The target was a PadR-family transcription regulator (N-terminal domain-containing protein): MTLNRKFFLGFIRIHILHKASQGEIYGVQMIKELENHGYEVSPGTMYPILHALEREGFLKSRKENVQGKIRKYYRITGKGQKILTESRKKVSELTREIMV

The starting binder was an antibody Fv: VH: EVQLVESGGGLVQPGGSLRLSCAASGFTVSNYRIHWVRQAPGKGLEWVASIDPSSGDTSYADSVKGRFTISADTSKNTAYLQMNSLRAEDTAVYYCARGNSELEDVEYLGGFAYWGQGTLVTVSS VL: DIQMTQSPSSLSASVGDRVTITCRASQSILINVAWYQQKPGKAPKLLIYSDDNLQSGVPSRFSGSRSGTDFTLTISSLQPEDFATYYCQQQRLYTATFGQGTKVEIK

Co-folded model of the target and the binder:
């Protein structure tokens, strides 16, 4: 069980960067989208990942008041795009090795 | 000072109805999701329902779906729990609660930081 | 859908003891928990959120940890004011699930 958490968190980081490359994202959106891909991710897991990706320089956030709640929108950075591109190459290589 | 005050509890017969109120002070209720949690005598905590007053979005525990309705009146800074078709197993102290912050990150990190004192609902013949 | 199984249901301990309470989630290692203390006649008090973050104003003898779907609340040196019932809680966006509770009593 603990090993599975570390394993899936890596996939979740790639998912986040992918969605952020398509436009701004926010925590509630990502939780709902990951549920559609079979990941049951709590806010207590999602938000620390977003905070870490920003701290690492892969995402940058801005705040906006949405009907009285303060929402952070995240966009991908140049550094984030580079790591996403590298990750796609590794995923492609892994897929060829594992699926064949 | 953030405060939540429940009221409206009392004795009611099975099949009856009650409306509970959760009056908020020290914060704007529409900036937070408000939760109802109940505790039967000598038993543990059971989450009941929640509402986002700004959007009207609601969620319910399976044990109360179809019988309970959560609502809010932002002009009165108050949330409500309408309880219909009451059963003996609905006997409990009912609390309302909210999270730490209007910042979604902090509010959704888990946990209810603020609770009211509770109001007792007794469903008995 | 997620069930939280808390153990033990009760325990007896002495002042100064190290106390450990466990909560197990029925599924998904991507879920996080909070921990509450409740004394008779009072509302619950938040102790720990997001597995291991100490709530403001809570003594440092309280700590949280996880291993897979097993979540643990530890009191490093039990004090007289710590005799209470403790609950774990998992929170999703709009809903929550509590464990059954653990009563910590004087030995």
């Amino acid at each position: 069980m603990t090993l599975n958490r570390k394993f899936f968190l890596g996939f979740i980081r790639i998912h986040i960067l992918h969605k952020a490359s398509q436009g701004e994202i926010y925590g509630v959106q990502m939780i709902k989208e990951l549920e559609n891909h079979g990941y049951e991710v709590s806010p207590g897991t999602m938000y620390p990942i977003l905070h870490a990706l920003e701290r690492e320089g892969f995402l940058k956030s801005r705040k906006e008041n949405v009907q009285g709640k303060i929402r952070k929108y995240y966009r991908i950075t140049g550094k984030g795009q580079k790591i996403l591109t590298e990750s796609r190459k590794k995923v492609s290589e892994l897929t060829r090795e594992i699926m064949v | 000072e953030v405060q939540l005050v429940e009221s409206g509890g009392g004795l009611v017969q099975p099949g009856g109805s009650l409306r509970l109120s959760c009056a908020a002070s020290g914060f704007t209720v529409s900036n937070y999701r408000i939760h109802w949690v109940r505790q039967a005598p000598g038993k543990g905590l059971e989450w009941v329902a929640s509402i986002d007053p700004s959007s009207g979005d609601t969620s319910y525990a399976d044990s109360v779906k179809g019988r309970f309705t959560i609502s809010a009146d932002t002009s009165k800074n108050t949330a409500y729990l309408q309880m219909n078709s009451l059963r003996a197993e609905d006997t409990a102290v009912y609390y309302c609660a909210r999270g730490n912050s209007e910042l979604e990150d902090v509010e959704y990190l888990g946990g209810f930081a603020y609770w009211g004192q509770g109001t007792l609902v007794t469903v008995s013949s | 859908d997620i069930q939280m199984t808390q153990s033990p249901s009760s325990l007896s301990a002495s002042v100064g003891d190290r106390v450990t309470i466990t909560c197990r989630a029925s599924q998904s290692i991507l879920i996080n928990v909070a921990w509450y203390q409740q004394k008779p006649g009072k509302a619950p008090k938040l102790l720990i959120y997001s597995d291991d973050n100490l709530q403001s104003g809570v003594p440092s003898r309280f700590s949280g940890s996880r291993s897979g779907t097993d979540f643990t609340l530890t009191i490093s040196s039990l004090q007289p004011e710590d005799f209470a019932t403790y609950y774990c809680q998992q929170q999703r966006l709009y809903t929550a699930t509590f464990g059954q509770g653990t009563k910590v009593e004087i030995k």

The site spanned helical surfaces around Arg5, Phe8, Val28 and Tyr47, the Tyr39–Ser42 loop, and the basic Lys69–Lys72 strand. Binder residues are marked HC (heavy chain) or LC (light chain), and unmarked residues belong to the target. Numbering is sequential along each chain. All structures and changes in binding described here were computed, not measured. Each mutant was built from, and compared with, the best design so far, called the incumbent.

## Mutant 1

HC p.Asn31Thr with LC p.Ile29Glu gave a better predicted binder. In CDR-L1, LC Ile29 had packed against Asn4, Arg5 and Phe8. Glutamate left Phe8 but reached Thr2 and Leu3, adding hydrogen bonds to the backbone of Leu3 and Arg5. A polar residue plausibly suited this exposed backbone. HC Thr31 gave up Gly68 and only grazed Lys69. Both swaps were kept.

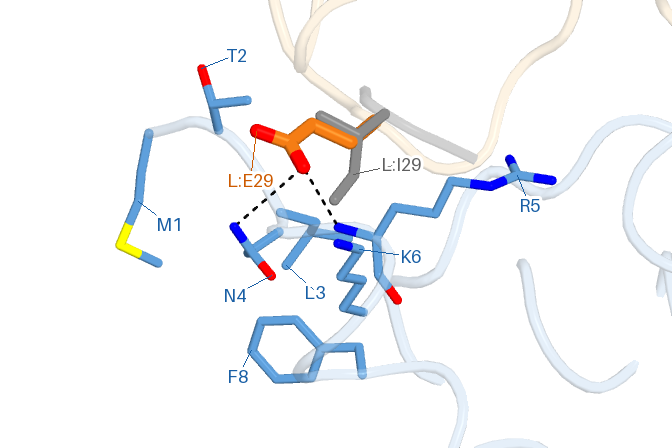
LC p.Ile29Glu beside Thr2–Arg5, with the old side chain gray, the new one orange and target residues blue. Here and below, any dashes link polar atoms that lie close in one sampled model; the text follows the consensus of the predictions, so the two can differ.

## Mutant 2

The predicted effect of HC p.Glu107Trp and LC p.Asn32Ala was strongly negative. LC Asn32 had hydrogen-bonded to Ser42, Gly44 and Thr45, and alanine lacks its side-chain amide. HC Glu107 had no stable contact. The mutant could not be placed reliably, so the cause remained uncertain.

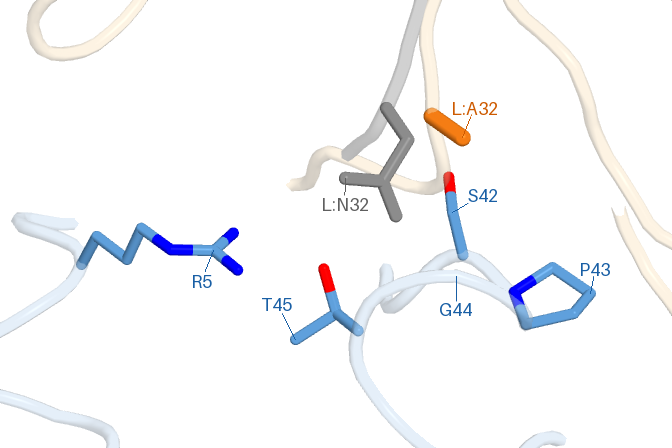
LC p.Asn32Ala near Ser42–Thr45, overlaid on the incumbent's pose.

## Mutant 3

HC p.Ser55Lys and HC p.Asp105Gly were predicted to be very harmful, leaving no trustworthy binding mode. In CDR-H3, HC Asp105 had formed a salt bridge with Lys72 and hydrogen bonds with His51 and Tyr74, which glycine cannot reproduce. HC Ser55 had merely brushed Gln67, though lysine there might be repelled by the basic strand.

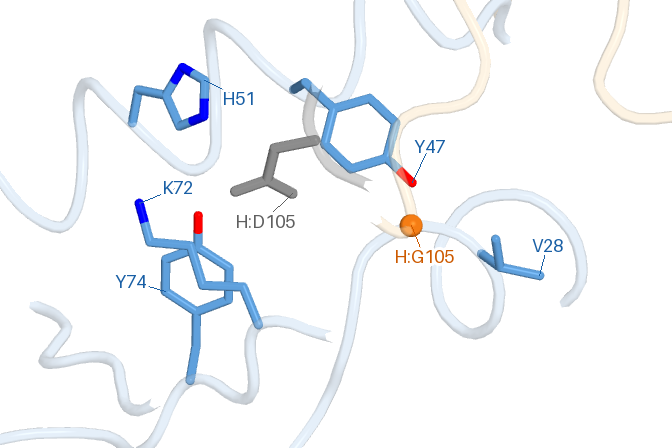
HC p.Asp105Gly with His51, Lys72 and Tyr74, overlaid on the incumbent's pose.

## Mutant 4

Combining HC p.Glu102Trp and LC p.Gln27Leu produced a poorer predicted binder. Both original residues had been marginal. The tryptophan packed against Lys69 and Arg71, and the leucine made a backbone hydrogen bond with Leu3. These gains did not explain the decline, although losing an acid near basic residues may have mattered.

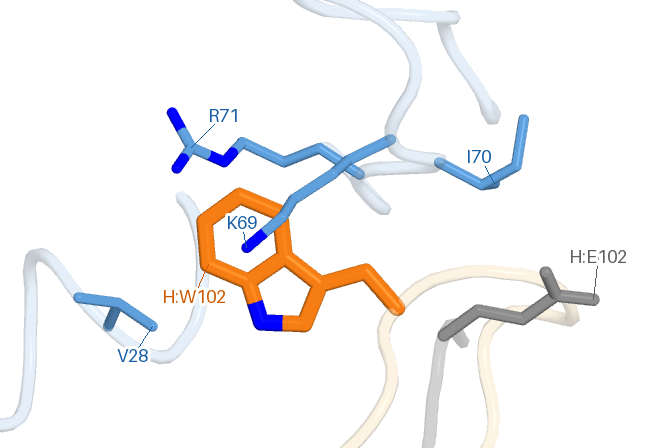
HC p.Glu102Trp beside Lys69, Ile70 and Arg71.

## Mutant 5

HC p.Glu107Asp and HC p.Leu109Ile were predicted to be neutral. Neither acid engaged the target steadily. Isoleucine lost the leucine's contact with Pro48, while HC Ser54 gained a hydrogen bond to Lys69 and HC Tyr108 reached Gly44. The incumbent stayed.

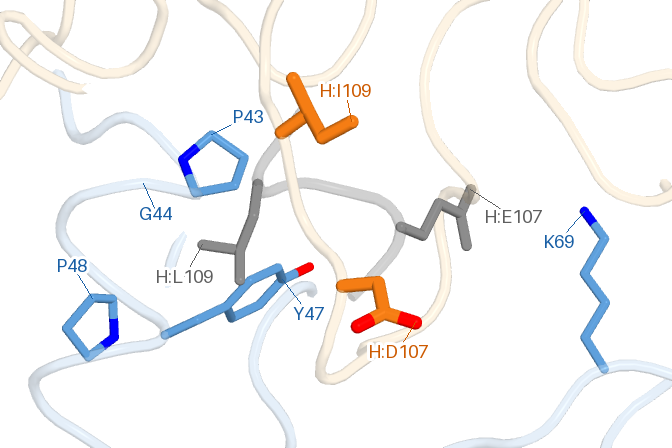
HC p.Leu109Ile and HC p.Glu107Asp with Tyr47, Pro48 and Lys69.

## Mutant 6

HC p.Ser30Gly plus LC p.Glu29Lys was predicted to destabilize the complex severely. HC Ser30 had only skimmed Lys69, whereas LC Glu29 had held Thr2–Arg5. A positive charge beside Arg5 was a plausible culprit, but no reliable model emerged to support this.

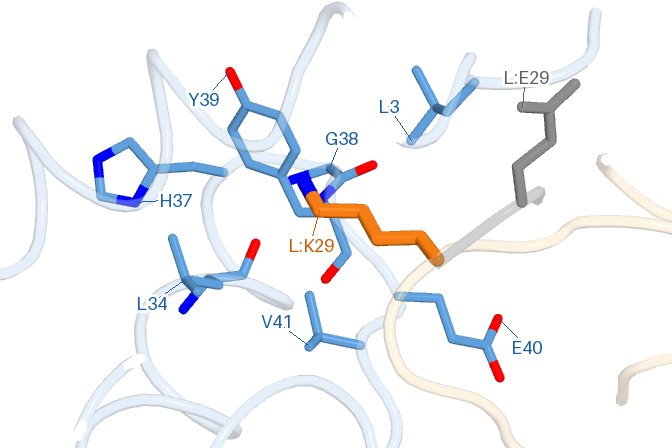
LC p.Glu29Lys with Leu3 and His37–Val41, overlaid on the incumbent's pose.

## Mutant 7

HC p.Glu107Trp, now paired with LC p.Asn32Leu, was predicted to be highly deleterious. Leucine is close to asparagine in size but cannot make its side-chain hydrogen bonds around Thr45. Placement was again uncertain, and the tryptophan shared with mutant 2 could equally have been responsible.

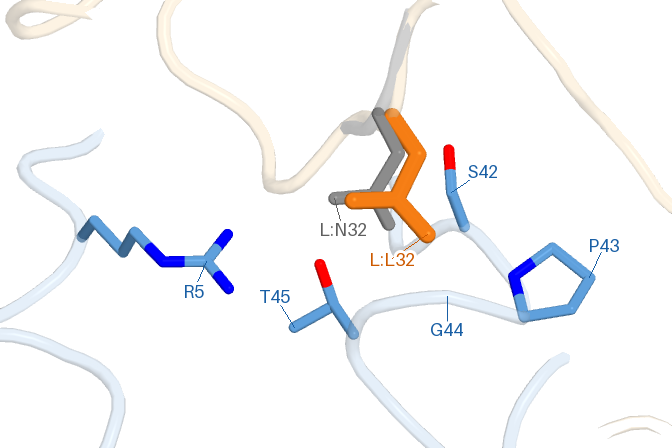
LC p.Asn32Leu near Ser42–Thr45, overlaid on the incumbent's pose.

## Mutant 8

HC p.Ser55Glu and LC p.Ala96Gly were predicted to be beneficial. HC position 55 still only brushed Gln67, and LC position 96 had no steady contact either way. Elsewhere, HC Ser54 gained a hydrogen bond to Gln67 and HC Thr31 met Gly68, while some packing on Tyr39 and Tyr47 lapsed. Attraction to the basic strand may have helped, but the contacts offered no clear explanation. This mutant became the incumbent.

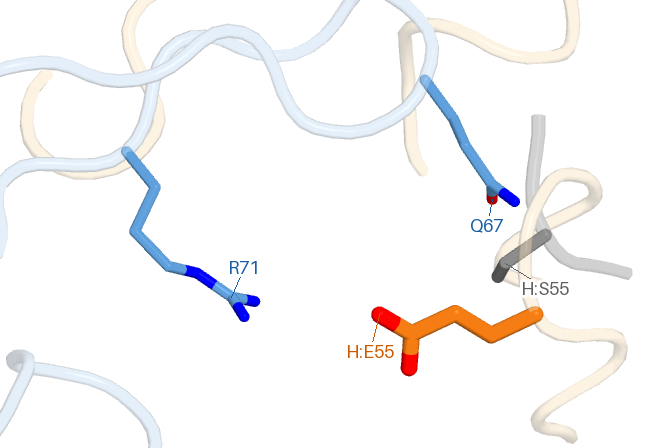
HC p.Ser55Glu with Gln67 and Arg71.

## Mutant 9

A far poorer predicted binder resulted from LC p.Ile31Met and LC p.Arg92His. LC Ile31 had touched the target lightly, while LC Arg92 in CDR-L3 had formed a salt bridge with Glu40. Histidine, shorter and mostly uncharged, would probably lose that pairing, though the mutant had no dependable pose.

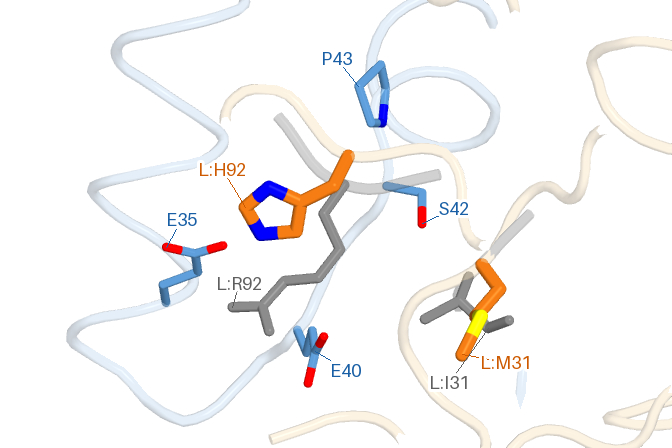
LC p.Ile31Met and LC p.Arg92His near Glu40 and Ser42, overlaid on the incumbent's pose.

## Mutant 10

For HC p.Glu104Trp with LC p.Asn32Gln, the predicted effect was sharply negative. HC Glu104 had paired with Arg71 and bonded to the Ile70 backbone. Tryptophan removed the charge, and the longer glutamine may have misplaced the amide that served Thr45. No convincing complex was obtained, and either swap could have been the cause.

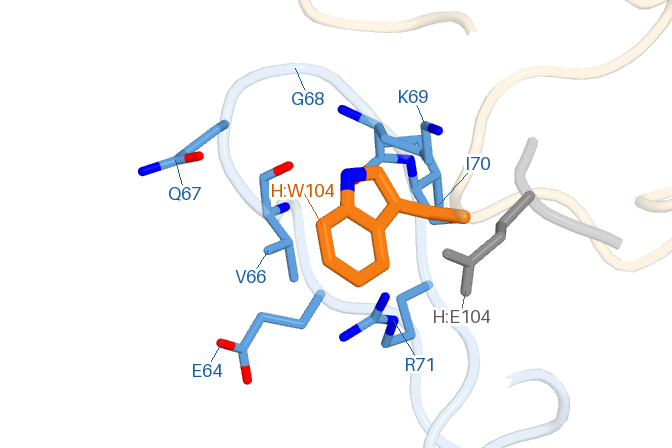
HC p.Glu104Trp beside Lys69–Arg71, overlaid on the incumbent's pose.

## Mutant 11

HC p.Val106Asp and LC p.Gln91Glu were predicted to stabilize the complex. The valine had made no lasting contact, but aspartate formed a salt bridge with Lys72 and a hydrogen bond with His51, a likely source of the gain. LC Glu91 retained the glutamine's backbone bond to Ser42. HC Leu103 also engaged Val28, Pro43 and Tyr47, while contacts with Gln67 and Gly68 faded. Both swaps were carried forward.

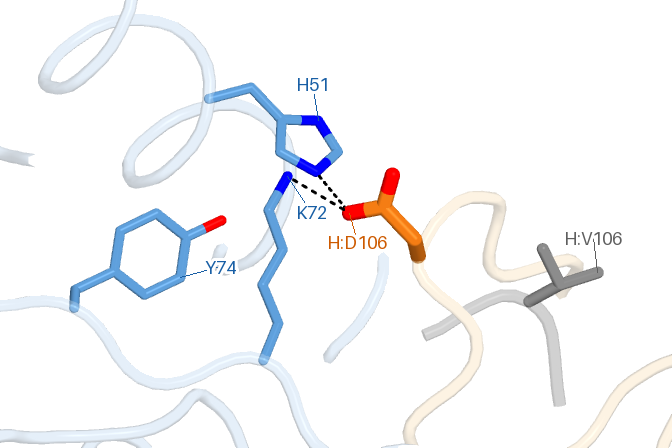
HC p.Val106Asp with His51 and Lys72, the previous binder overlaid on the new pose.

## Mutant 12

HC p.Asp105Thr and HC p.Tyr108Leu were predicted to be markedly harmful. HC Asp105 by now had no steady contact, and threonine only grazed Tyr47. HC Tyr108 had covered Pro43, Gly44 and Tyr47, whereas leucine reached only Tyr47 and Pro48. HC Leu103 also lost its hold, suggesting that the broad ring had helped seat CDR-H3.

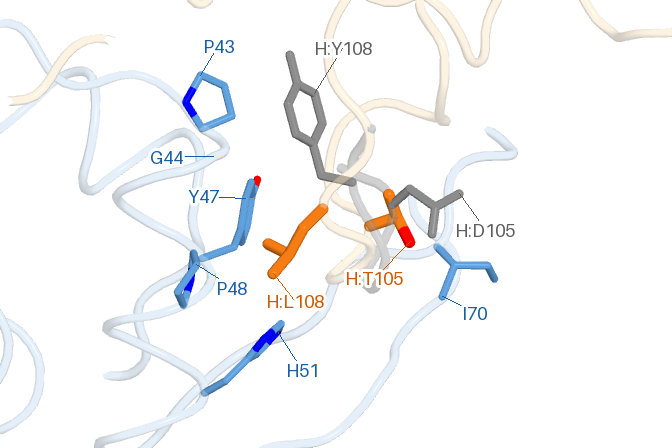
HC p.Tyr108Leu and HC p.Asp105Thr with Pro43, Gly44, Tyr47 and Pro48.

## Mutant 13

HC p.Leu109Gln with LC p.Asn53Thr was predicted to be harmless but no improvement. Neither position held the target before or after. HC Asp105 regained Tyr47, His51 and Lys72 as HC Leu103 lost its contacts, perhaps an even trade. The swaps were not kept.

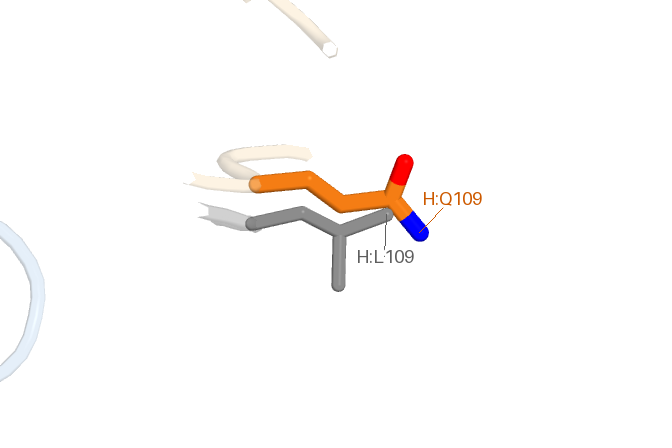
HC p.Leu109Gln, with no target residue close enough to draw.

## Mutant 14

HC p.Asp106Leu and LC p.Thr95Ser were predicted to be deleterious. Leucine packed against Lys63 and Lys72 but forfeited the Lys72 salt bridge and His51 hydrogen bond. Since LC position 95 made no steady contact, the lost carboxylate was the likelier cause.

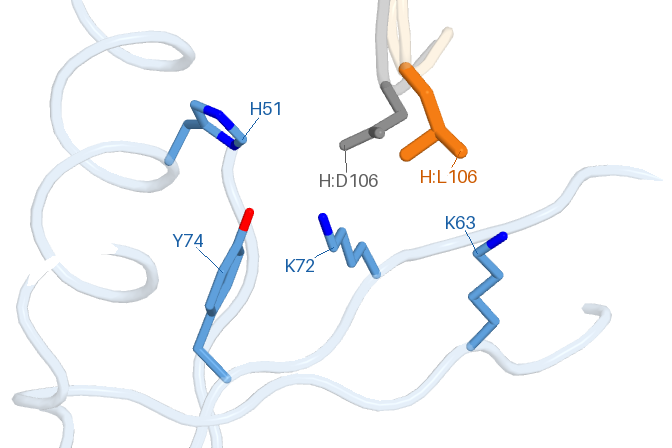
HC p.Asp106Leu with His51, Lys63 and Lys72.

## Mutant 15

The predicted effect of LC p.Glu29Asp and LC p.Asn32Thr was negative. Aspartate kept Asn4 and Arg5 but lost the glutamate's contacts with Thr2 and Phe8. Threonine kept Ser42 and Gly44 but lost the hydrogen bonds to Thr45. Both side chains may have been too short.

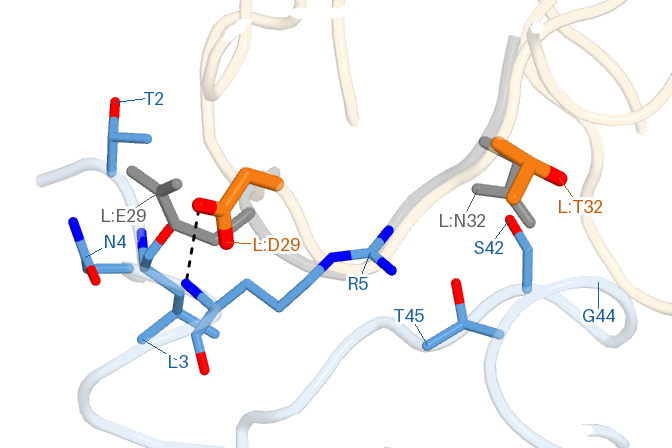
LC p.Glu29Asp and LC p.Asn32Thr with Thr2–Arg5, Ser42, Gly44 and Thr45.

## Mutant 16

HC p.Leu103Asp with LC p.Tyr94Ser was a poorer predicted binder. Aspartate abandoned Val28, Pro43 and Tyr47 for Lys69 and Ile70, and serine lost the tyrosine's packing on Lys32. HC Glu104 also lost its Arg71 salt bridge. The extra acid apparently did not compensate for these losses.

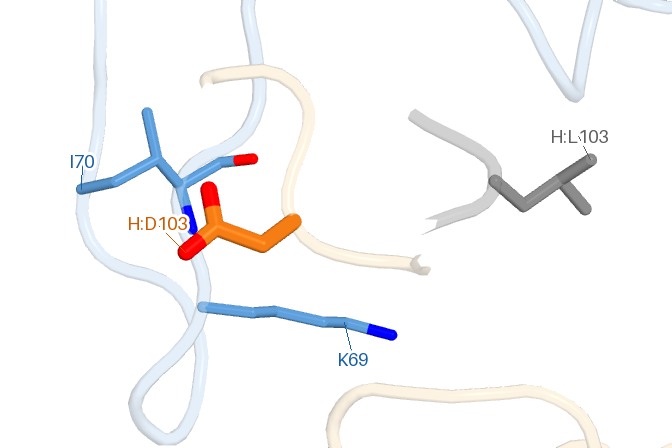
HC p.Leu103Asp beside Lys69 and Ile70, the previous binder overlaid on the new pose.

## The final design

Mutant 11 was the best overall, a far better predicted binder than the start, with a confidently modelled interface. It carried HC p.Asn31Thr, p.Ser55Glu and p.Val106Asp, and LC p.Ile29Glu, p.Gln91Glu and p.Ala96Gly.

Its sequence was: VH: EVQLVESGGGLVQPGGSLRLSCAASGFTVSTYRIHWVRQAPGKGLEWVASIDPSEGDTSYADSVKGRFTISADTSKNTAYLQMNSLRAEDTAVYYCARGNSELEDDEYLGGFAYWGQGTLVTVSS VL: DIQMTQSPSSLSASVGDRVTITCRASQSELINVAWYQQKPGKAPKLLIYSDDNLQSGVPSRFSGSRSGTDFTLTISSLQPEDFATYYCQQERLYTGTFGQGTKVEIK

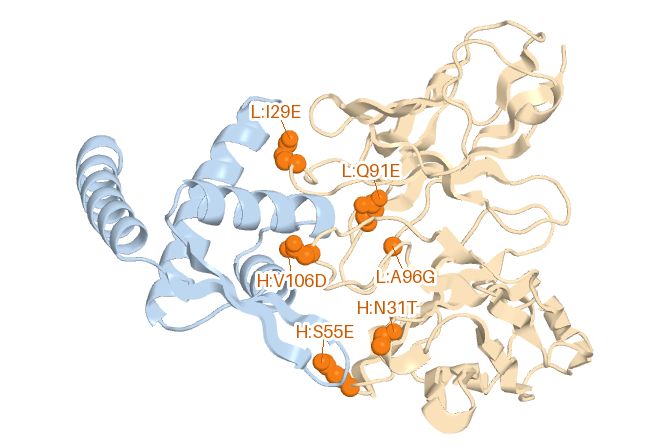
The final complex, with the target pale blue, the binder pale orange and side chains changed from the start as orange spheres.

## What the target wanted

Swaps always came in pairs, so preferences at single positions remained inferences. The predictions favored acids along the basic strand, with HC Asp52 facing Lys69, HC Glu104 facing Arg71, and HC Asp106 between Lys72 and His51. They favored hydrophobic HC Leu103 and aromatic HC Tyr108 over the Val28–Pro43–Tyr47 surface.

The favored light chain offered a long acid at LC 29 for Thr2–Arg5, an asparagine at LC 32 for Thr45, an arginine at LC 92 for Glu40 and a tyrosine at LC 94 for Lys32. LC Leu30 and LC Leu93, never varied, packed around Phe8 and Ile31, respectively.

The predictions argued against replacing LC Asn32, shortening LC Glu29 or reversing its charge, breaking salt bridges, introducing tryptophan at the CDR-H3 positions tried, and exchanging the larger packing side chains for smaller or charged ones.